The target, Inhibitor of KinA sporulation pathway (predicted exonuclease) from Anoxybacillus, is represented by this sequence: MVQLTNAQFEMVQQYAALLDTIEEGFEYIEESFMNYERTQGDEILADIFEAFSRINQTNVQLSHLFAEEQEIVKHLQLFAGVLEEAFKLDGKLDDANFKQQVIQQQLSPAFQAWKLSIQQALKKYMEQ

The starting binder is a nanobody, numbered sequentially along its chain: QVQLQESGGGLVQPGGSLRLSCAASGSISIINPMGWYRQAPGKQREPVAISGRFGAPEYAEPVKGRFTISRDNAQNKVYLQMNSLKPEDTAVYYCWLMSLRLAELSWGQGTQVTVSS

Structure prediction before any mutation:
Amino acid sequence: MVQLTNAQFEMVQQYAALLDTIEEGFEYIEESFMNYERTQGDEILADIFEAFSRINQTNVQLSHLFAEEQEIVKHLQLFAGVLEEAFKLDGKLDDANFKQQVIQQQLSPAFQAWKLSIQQALKKYMEQ
Amino acid sequence: QVQLQESGGGLVQPGGSLRLSCAASGSISIINPMGWYRQAPGKQREPVAISGRFGAPEYAEPVKGRFTISRDNAQNKVYLQMNSLKPEDTAVYYCWLMSLRLAELSWGQGTQVTVSS
Repeated sequence: MVQLTNAQFEMVQQYAALLDTIEEGFEYIEESFMNYERTQGDEILADIFEAFSRINQTNVQLSHLFAEEQEIVKHLQLFAGVLEEAFKLDGKLDDANFKQQVIQQQLSPAFQAWKLSIQQALKKYMEQ
Repeated sequence: QVQLQESGGGLVQPGGSLRLSCAASGSISIINPMGWYRQAPGKQREPVAISGRFGAPEYAEPVKGRFTISRDNAQNKVYLQMNSLKPEDTAVYYCWLMSLRLAELSWGQGTQVTVSS
């Protein structure tokens, strides 16, 4: 079991909180397809894509920190599948029906499944 | 940057109540979970409660049923109502906020809660 410094513990906590926040962001975006008063869906999607870049950077740090934890490293690498779904929207954000379909049917579900898997793999490092 | 300011801590007898508040300012996303951690002397910070803007609150097991988190979304404030306080609740209580736009967890300076007879 890896022994975390205070700074490393806070990095894991921030990582987990960011993942929960992105999930709330997808919930906002998905509601925005049906609720005209929620007008910030495109802005939130852009924020999520920036957060994915942050996740990639943190995944490198976590892979080094948890190098001997095979389960954790495996699930960190699976984030690539989430990015593949996100890249389907590259150059296509002006196509509203396609954007909605990819987000609802592919990207958001892939993120949620990955998030649950990595949070389960990290569970013992997020508990007291 | 986000700035957080806690208030409402103090000394209280076992079984008593306190209400903490936290105000956020700065570069805040509309997606901005807020919550409370606490740190007892010699221990790591531990989660207490979290409230997303749109979701149901979540609580750590030791405080379920005794603590209630609520928020004022218009003012970016979060509150922690702490009832039935026990000596083991003694800690510095930190407000936190995760801004999606910044992809960054921000912490307040903390407010001391002491439960002692």

The site is mostly helical. Binder CDR1 lies against target T21, Y28 and I44, CDR2 meets target E24, and CDR3 reaches from target Q14 to D47 and R54. All structures and binding effects here come from computation, not measurement. Each candidate is made from the best design so far, the parent sequence, and compared with it.

The first candidate changes I to N at position 31, R to K at 53 and L to Y at 105. Binder I31 rests on target T21, E24, G25, Y28 and I44, while R53 and L105 form backbone hydrogen bonds with target E24 and Q14, respectively. After these edits, predicted affinity is far lower. No reliable pose emerges, and the lost packing of I31 is one possible cause.

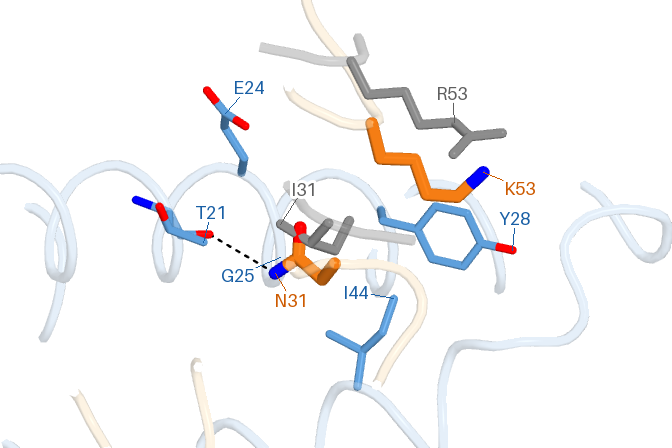
I to N at 31 and R to K at 53 near target E24 and Y28, with old side chains gray, new ones orange and target residues blue. Here and below, any dashes link polar atoms that lie close in one sampled model; some don't hold up in repeat predictions, and the text doesn't count them.

Next come S to T at position 29, which grazes target I44 and D47, and G to S at 52, which grazes target E24. According to the prediction, the binder becomes worse at holding the target. Binder T29 packs against target E43 and I44, but R53 loses its bond to target E24 and nears the like-charged target R38, which may outweigh the gain.

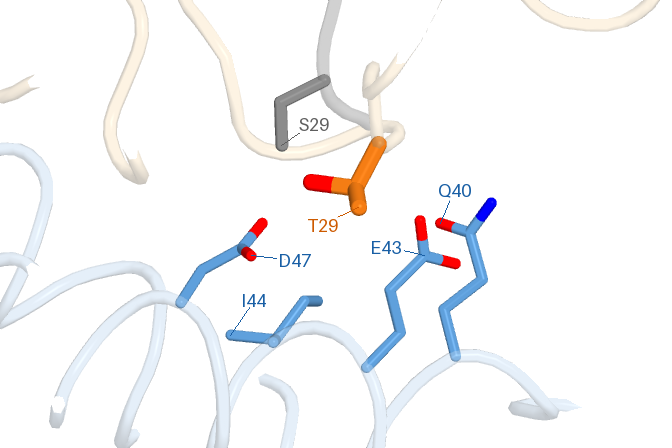
S to T at 29 beside target E43, I44 and D47.

Another candidate combines I to S at position 31, L to I at 100 and L to F at 105. Like I31, binder L100 supplies nonpolar packing, in its case against target T21, I22 and D47. This set is predicted to underperform the parent sequence by far. Its placement is uncertain, perhaps because two closely fitted side chains change shape together.

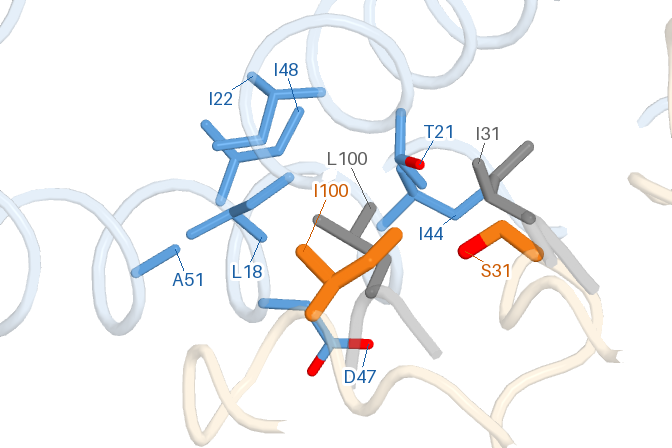
L to I at 100 and I to S at 31 around target T21, I22 and I44.

Consider F to Y at position 54, L to F at 100 and L to V at 105. Binder F54 lies against target E24, Y28 and R38, while the leucines sit by target I22 and Q14, respectively. The edits greatly hurt predicted binding. No convincing complex forms, possibly because a rigid ring fits poorly where L100 was.

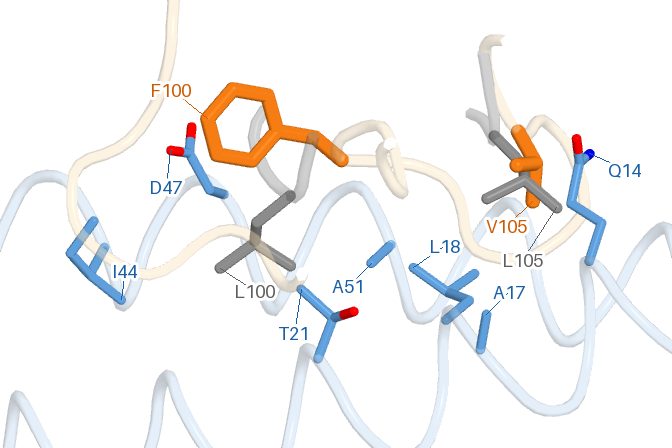
L to F at 100 and L to V at 105, overlaid on the parent's pose near target T21 and Q14.

The next edits are P to S at position 33, F to R at 54 and M to V at 98. Binder P33 touches target T21, F54 covers target Y28, and M98 spans target A17, L18 and T21. This binder is a weaker predicted hit than the parent sequence. S33 hydrogen-bonds to target T21 and R54 pairs with target E31, but the Y28 packing disappears and V98 reaches only target L18. The polar gains apparently fail to repay the lost packing.

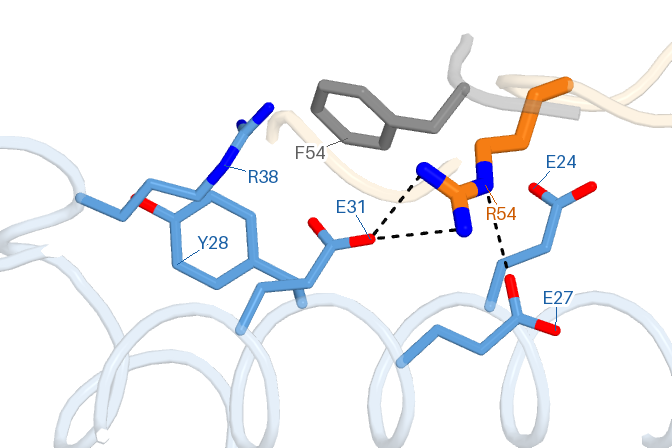
F to R at 54 beside target E24, Y28 and E31.

A further candidate takes I to Y at position 31, R to Y at 53 and A to Q at 103. The first two positions adjoin target E24, and binder A103 nestles against target L18 and R54. This form is expected to grip much less tightly. With no dependable pose, crowding at 31 or 103 is only a conjecture.

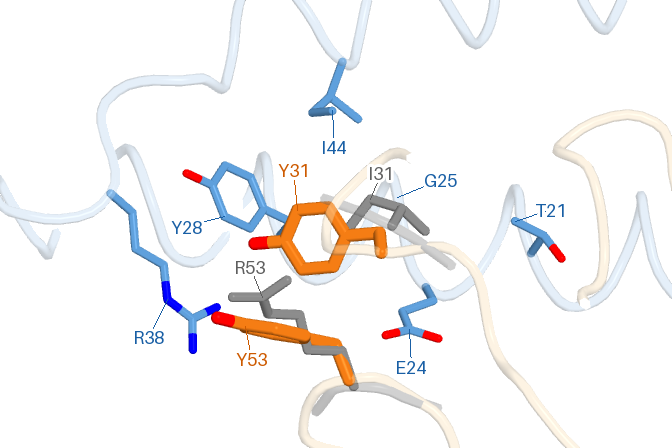
I to Y at 31 and R to Y at 53, overlaid on the parent's pose near target E24 and Y28.

R to D at position 53 and F to W at 54 alter both backbone partners of target E24, and accompany L to F at 105, beside target Q14. Afterward, predicted affinity is about the same. Binder W54 packs against target E24, Y28 and E31, and F105 adds target A17, but both backbone bonds to E24 vanish, as does the salt bridge from binder R101 to target E43. Gains and losses seem to cancel, and the parent sequence stays.

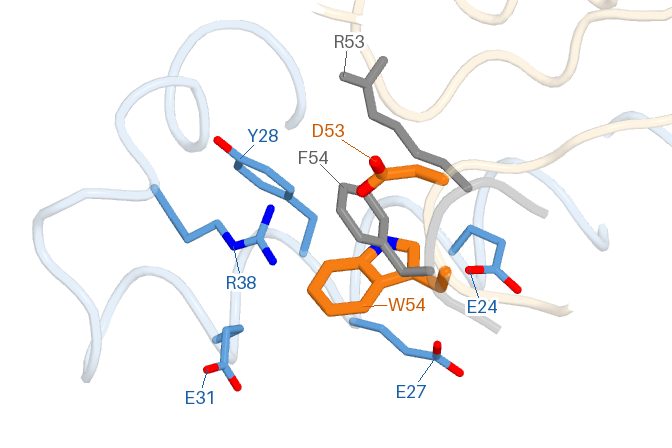
F to W at 54 and R to D at 53 near target Y28, E31 and R38.

Within CDR3, L to V at position 100 and A to T at 103 replace residues lying against target I22 and L18, respectively. The prediction makes this binder far worse at holding the target. No pose is trustworthy. Both new residues branch close to the backbone, which may distort the loop.

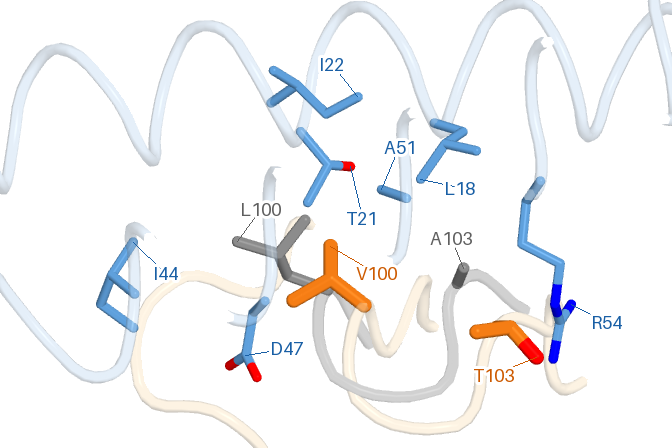
L to V at 100 and A to T at 103, overlaid on the parent's pose near target L18 and I22.

G to L at position 52 and E to D at 104 change residues that only brush target E24 and Q14, respectively. The pair falls far below the parent sequence in predicted binding. The binder has no settled placement, a result such slight contacts do not explain.

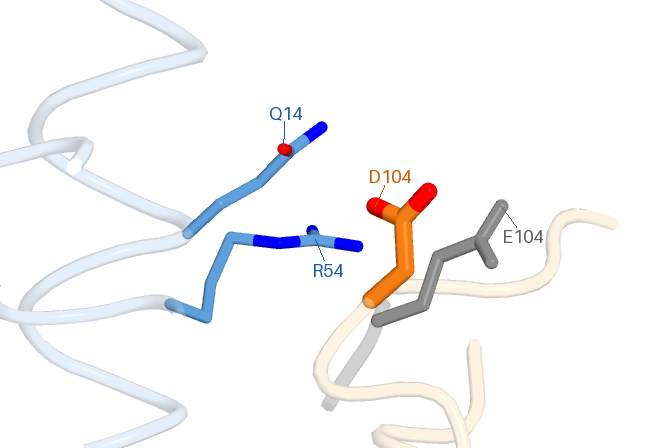
E to D at 104 near target Q14 and R54.

Now take I to F at position 31, F to S at 54 and L to Y at 105. Binder I31 and F54 share target Y28, and L105 meets target Q14. Modelled binding suffers badly. No credible pose remains, perhaps because both contacts with Y28 are disturbed.

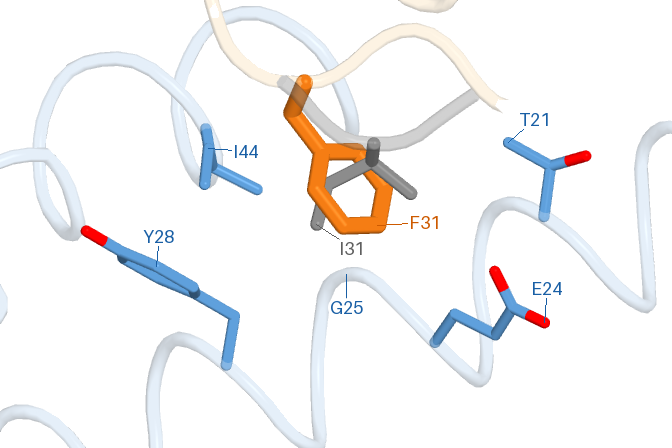
I to F at 31 among target T21, G25, Y28 and I44.

F to L at position 54 removes the ring beside target Y28, and A to L at 103 enlarges the residue beside target L18 and R54. The result is a much weaker predicted hit. It cannot be placed reliably, and, as with Q and T, position 103 may lack room for the larger residue.

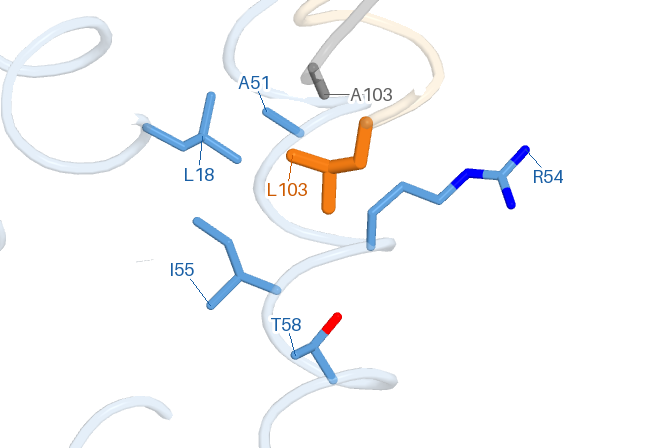
A to L at 103 near target L18, A51 and R54.

Another candidate pairs L to Y at position 100, by target I22, with R to K at 101, which forms salt bridges with target E43 and D47. Its computed grip is far looser, and no clear pose results. Lysine keeps the charge, so the bulky tyrosine is a plausible, though unisolated, cause.

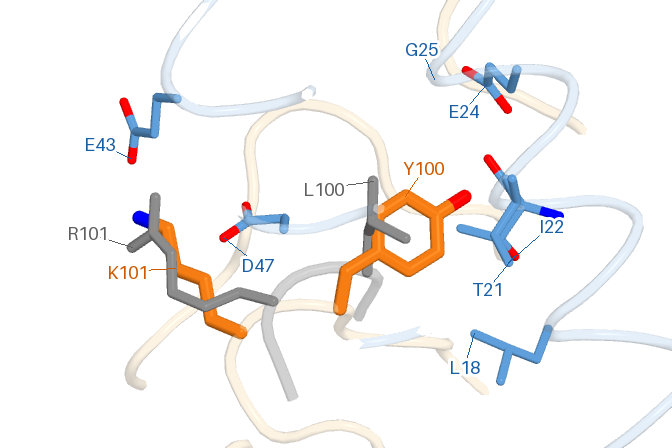
L to Y at 100 and R to K at 101, overlaid on the parent's pose near target I22, E43 and D47.

I to V at position 31 and F to Y at 54, both against target Y28, join L to E at 100, against target I22 and D47. After these edits, expected affinity is much lower. The complex is poorly defined, conceivably because an acid replaces nonpolar packing next to the acidic D47.

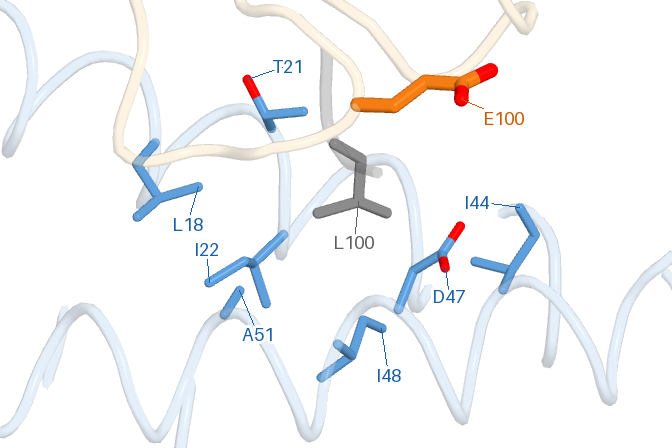
L to E at 100, overlaid on the parent's pose near target I22 and D47.

L to E at position 100 recurs with I to F at 31 and F to S at 54, changing the side chains that cover target T21 and Y28. By prediction, this binder holds the target far less well. It finds no firm pose, possibly because packing is disrupted in all three loops.

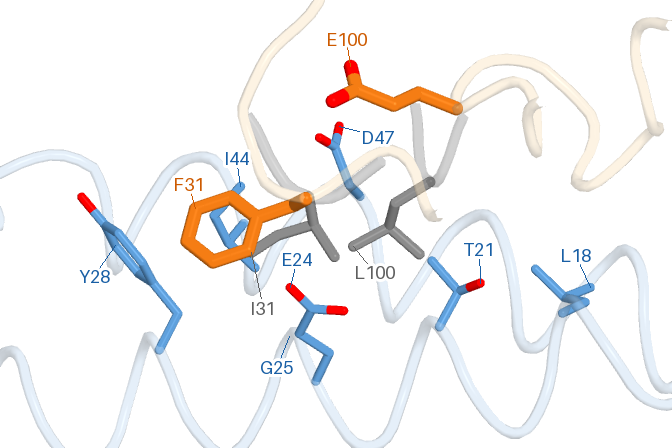
I to F at 31 and L to E at 100, overlaid on the parent's pose around target T21, Y28 and D47.

I to Y at position 31 and P to E at 33 replace two neighbors of target T21, alongside L to F at 105, by target Q14. The set trails the parent sequence widely in predicted binding, and its pose is unresolved. F105 was tolerated earlier, so suspicion falls on a ring at 31 or an acid near target D20 and E24.

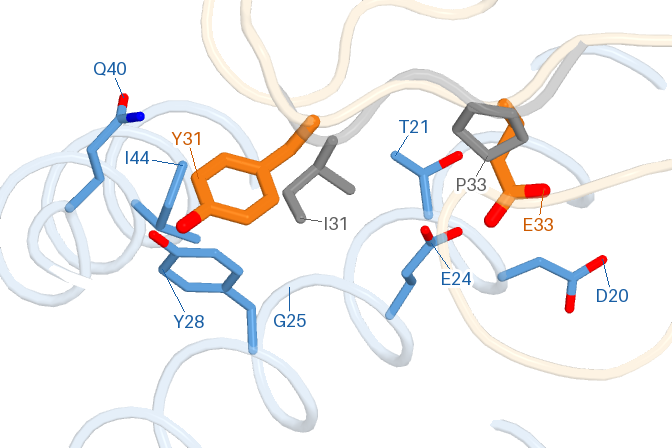
I to Y at 31 and P to E at 33, overlaid on the parent's pose near target D20, T21 and E24.

Consider next I to L at position 30, which touches target Y28, Q40 and I44, with G to E at 52, at the edge of target E24. The edits help predicted binding and pass into the parent sequence. Binder L30 keeps the same partners, while E52 packs against target E24 despite the like charges of target E24 and E27. These contacts do not clearly account for the gain.

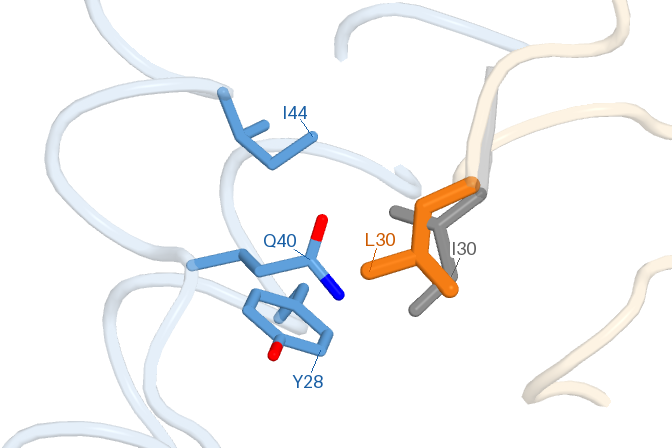
I to L at 30 beside target Y28, Q40 and I44.

L to I at position 30, by target Y28, is then combined with P to F at 33, on target T21, and L to S at 105, on target Q14. This binder is a stronger predicted hit and becomes the parent sequence. The restored I30 keeps target Y28 and Q40, and F33 spreads across target D20, T21 and E24. Binder S105, Y37 and W96 all hydrogen-bond to target Q14. The ring probably adds buried surface while the small serine lets its neighbors approach, though neither edit is tested alone.

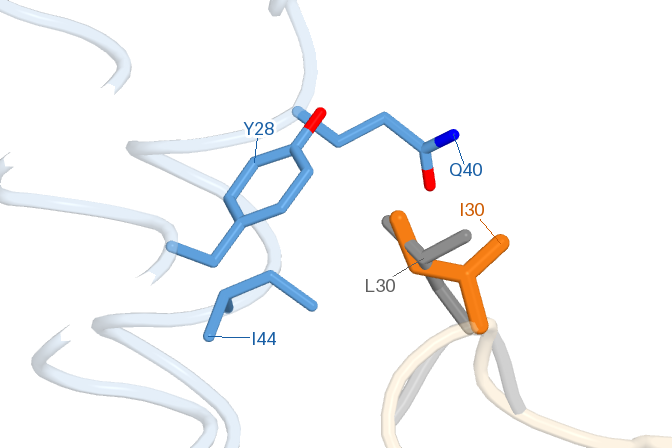
L to I at 30 beside target Y28, Q40 and I44.

The next candidate changes I to Q at position 31, E to G at 52 and S to D at 99. Binder I31 now packs against target E24, G25, Y28 and I44, E52 lies near the like-charged E24, and S99 has no lasting target contact. This form is predicted to grip more tightly, and all three edits are kept. Q31 hydrogen-bonds to target E24 and the backbone of target T21 while still packing against G25 and I44. Glutamine may combine reach and polarity in a way the earlier replacements did not, although the parent sequence also differs. G52 removes a likely repulsion, and D99 stays off the target, so the credit cannot be divided.

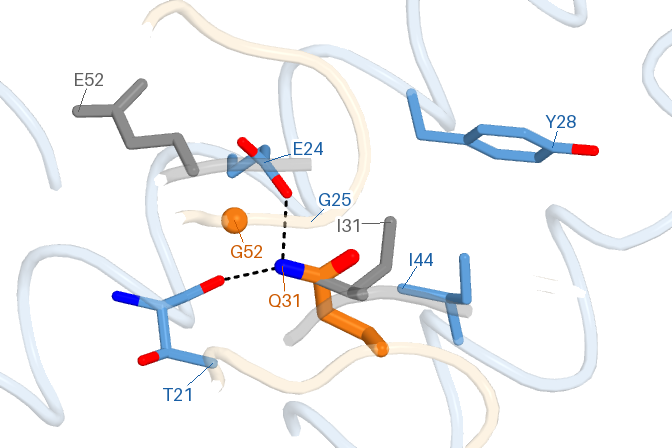
I to Q at 31 and E to G at 52 near target T21, E24 and G25.

This is the best design overall, with a confidently modelled interface and far better predicted binding than the start: QVQLQESGGGLVQPGGSLRLSCAASGSISIQNFMGWYRQAPGKQREPVAISGRFGAPEYAEPVKGRFTISRDNAQNKVYLQMNSLKPEDTAVYYCWLMDLRLAESSWGQGTQVTVSS

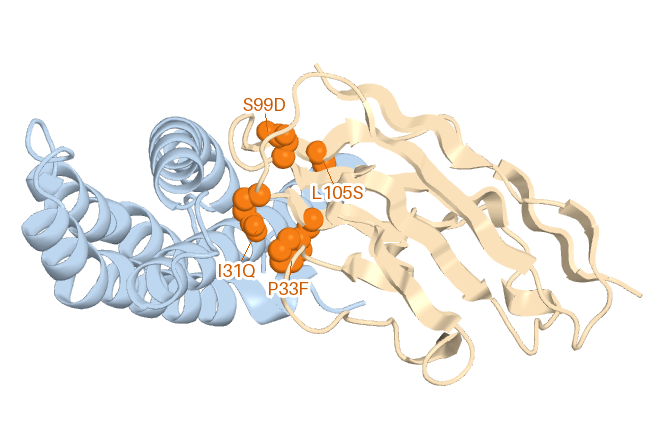
The final complex, with the target pale blue, the binder pale orange and side chains that differ from the start as orange spheres.

The predictions favor a binder that combines close packing with well-placed hydrogen bonds. Around target T21 and E24, they favor glutamine at binder position 31 and an aromatic ring at 33, with another ring at 54 against target Y28. At target Q14, they favor a small polar residue at 105, alongside binder Y37 and W96. In CDR3, the long nonpolar M98, L100 and the small A103 cover target L18, I22 and A51, while binder R101 and E104 pair with target D47 and R54. Framework Q44 and R45 extend the interface to target N6 and E10.

The predictions argue against replacing L100, enlarging A103, putting a ring or a shorter side chain at 31, or giving up the ring at 54. Because every edit came with others, these preferences are inferences from combinations.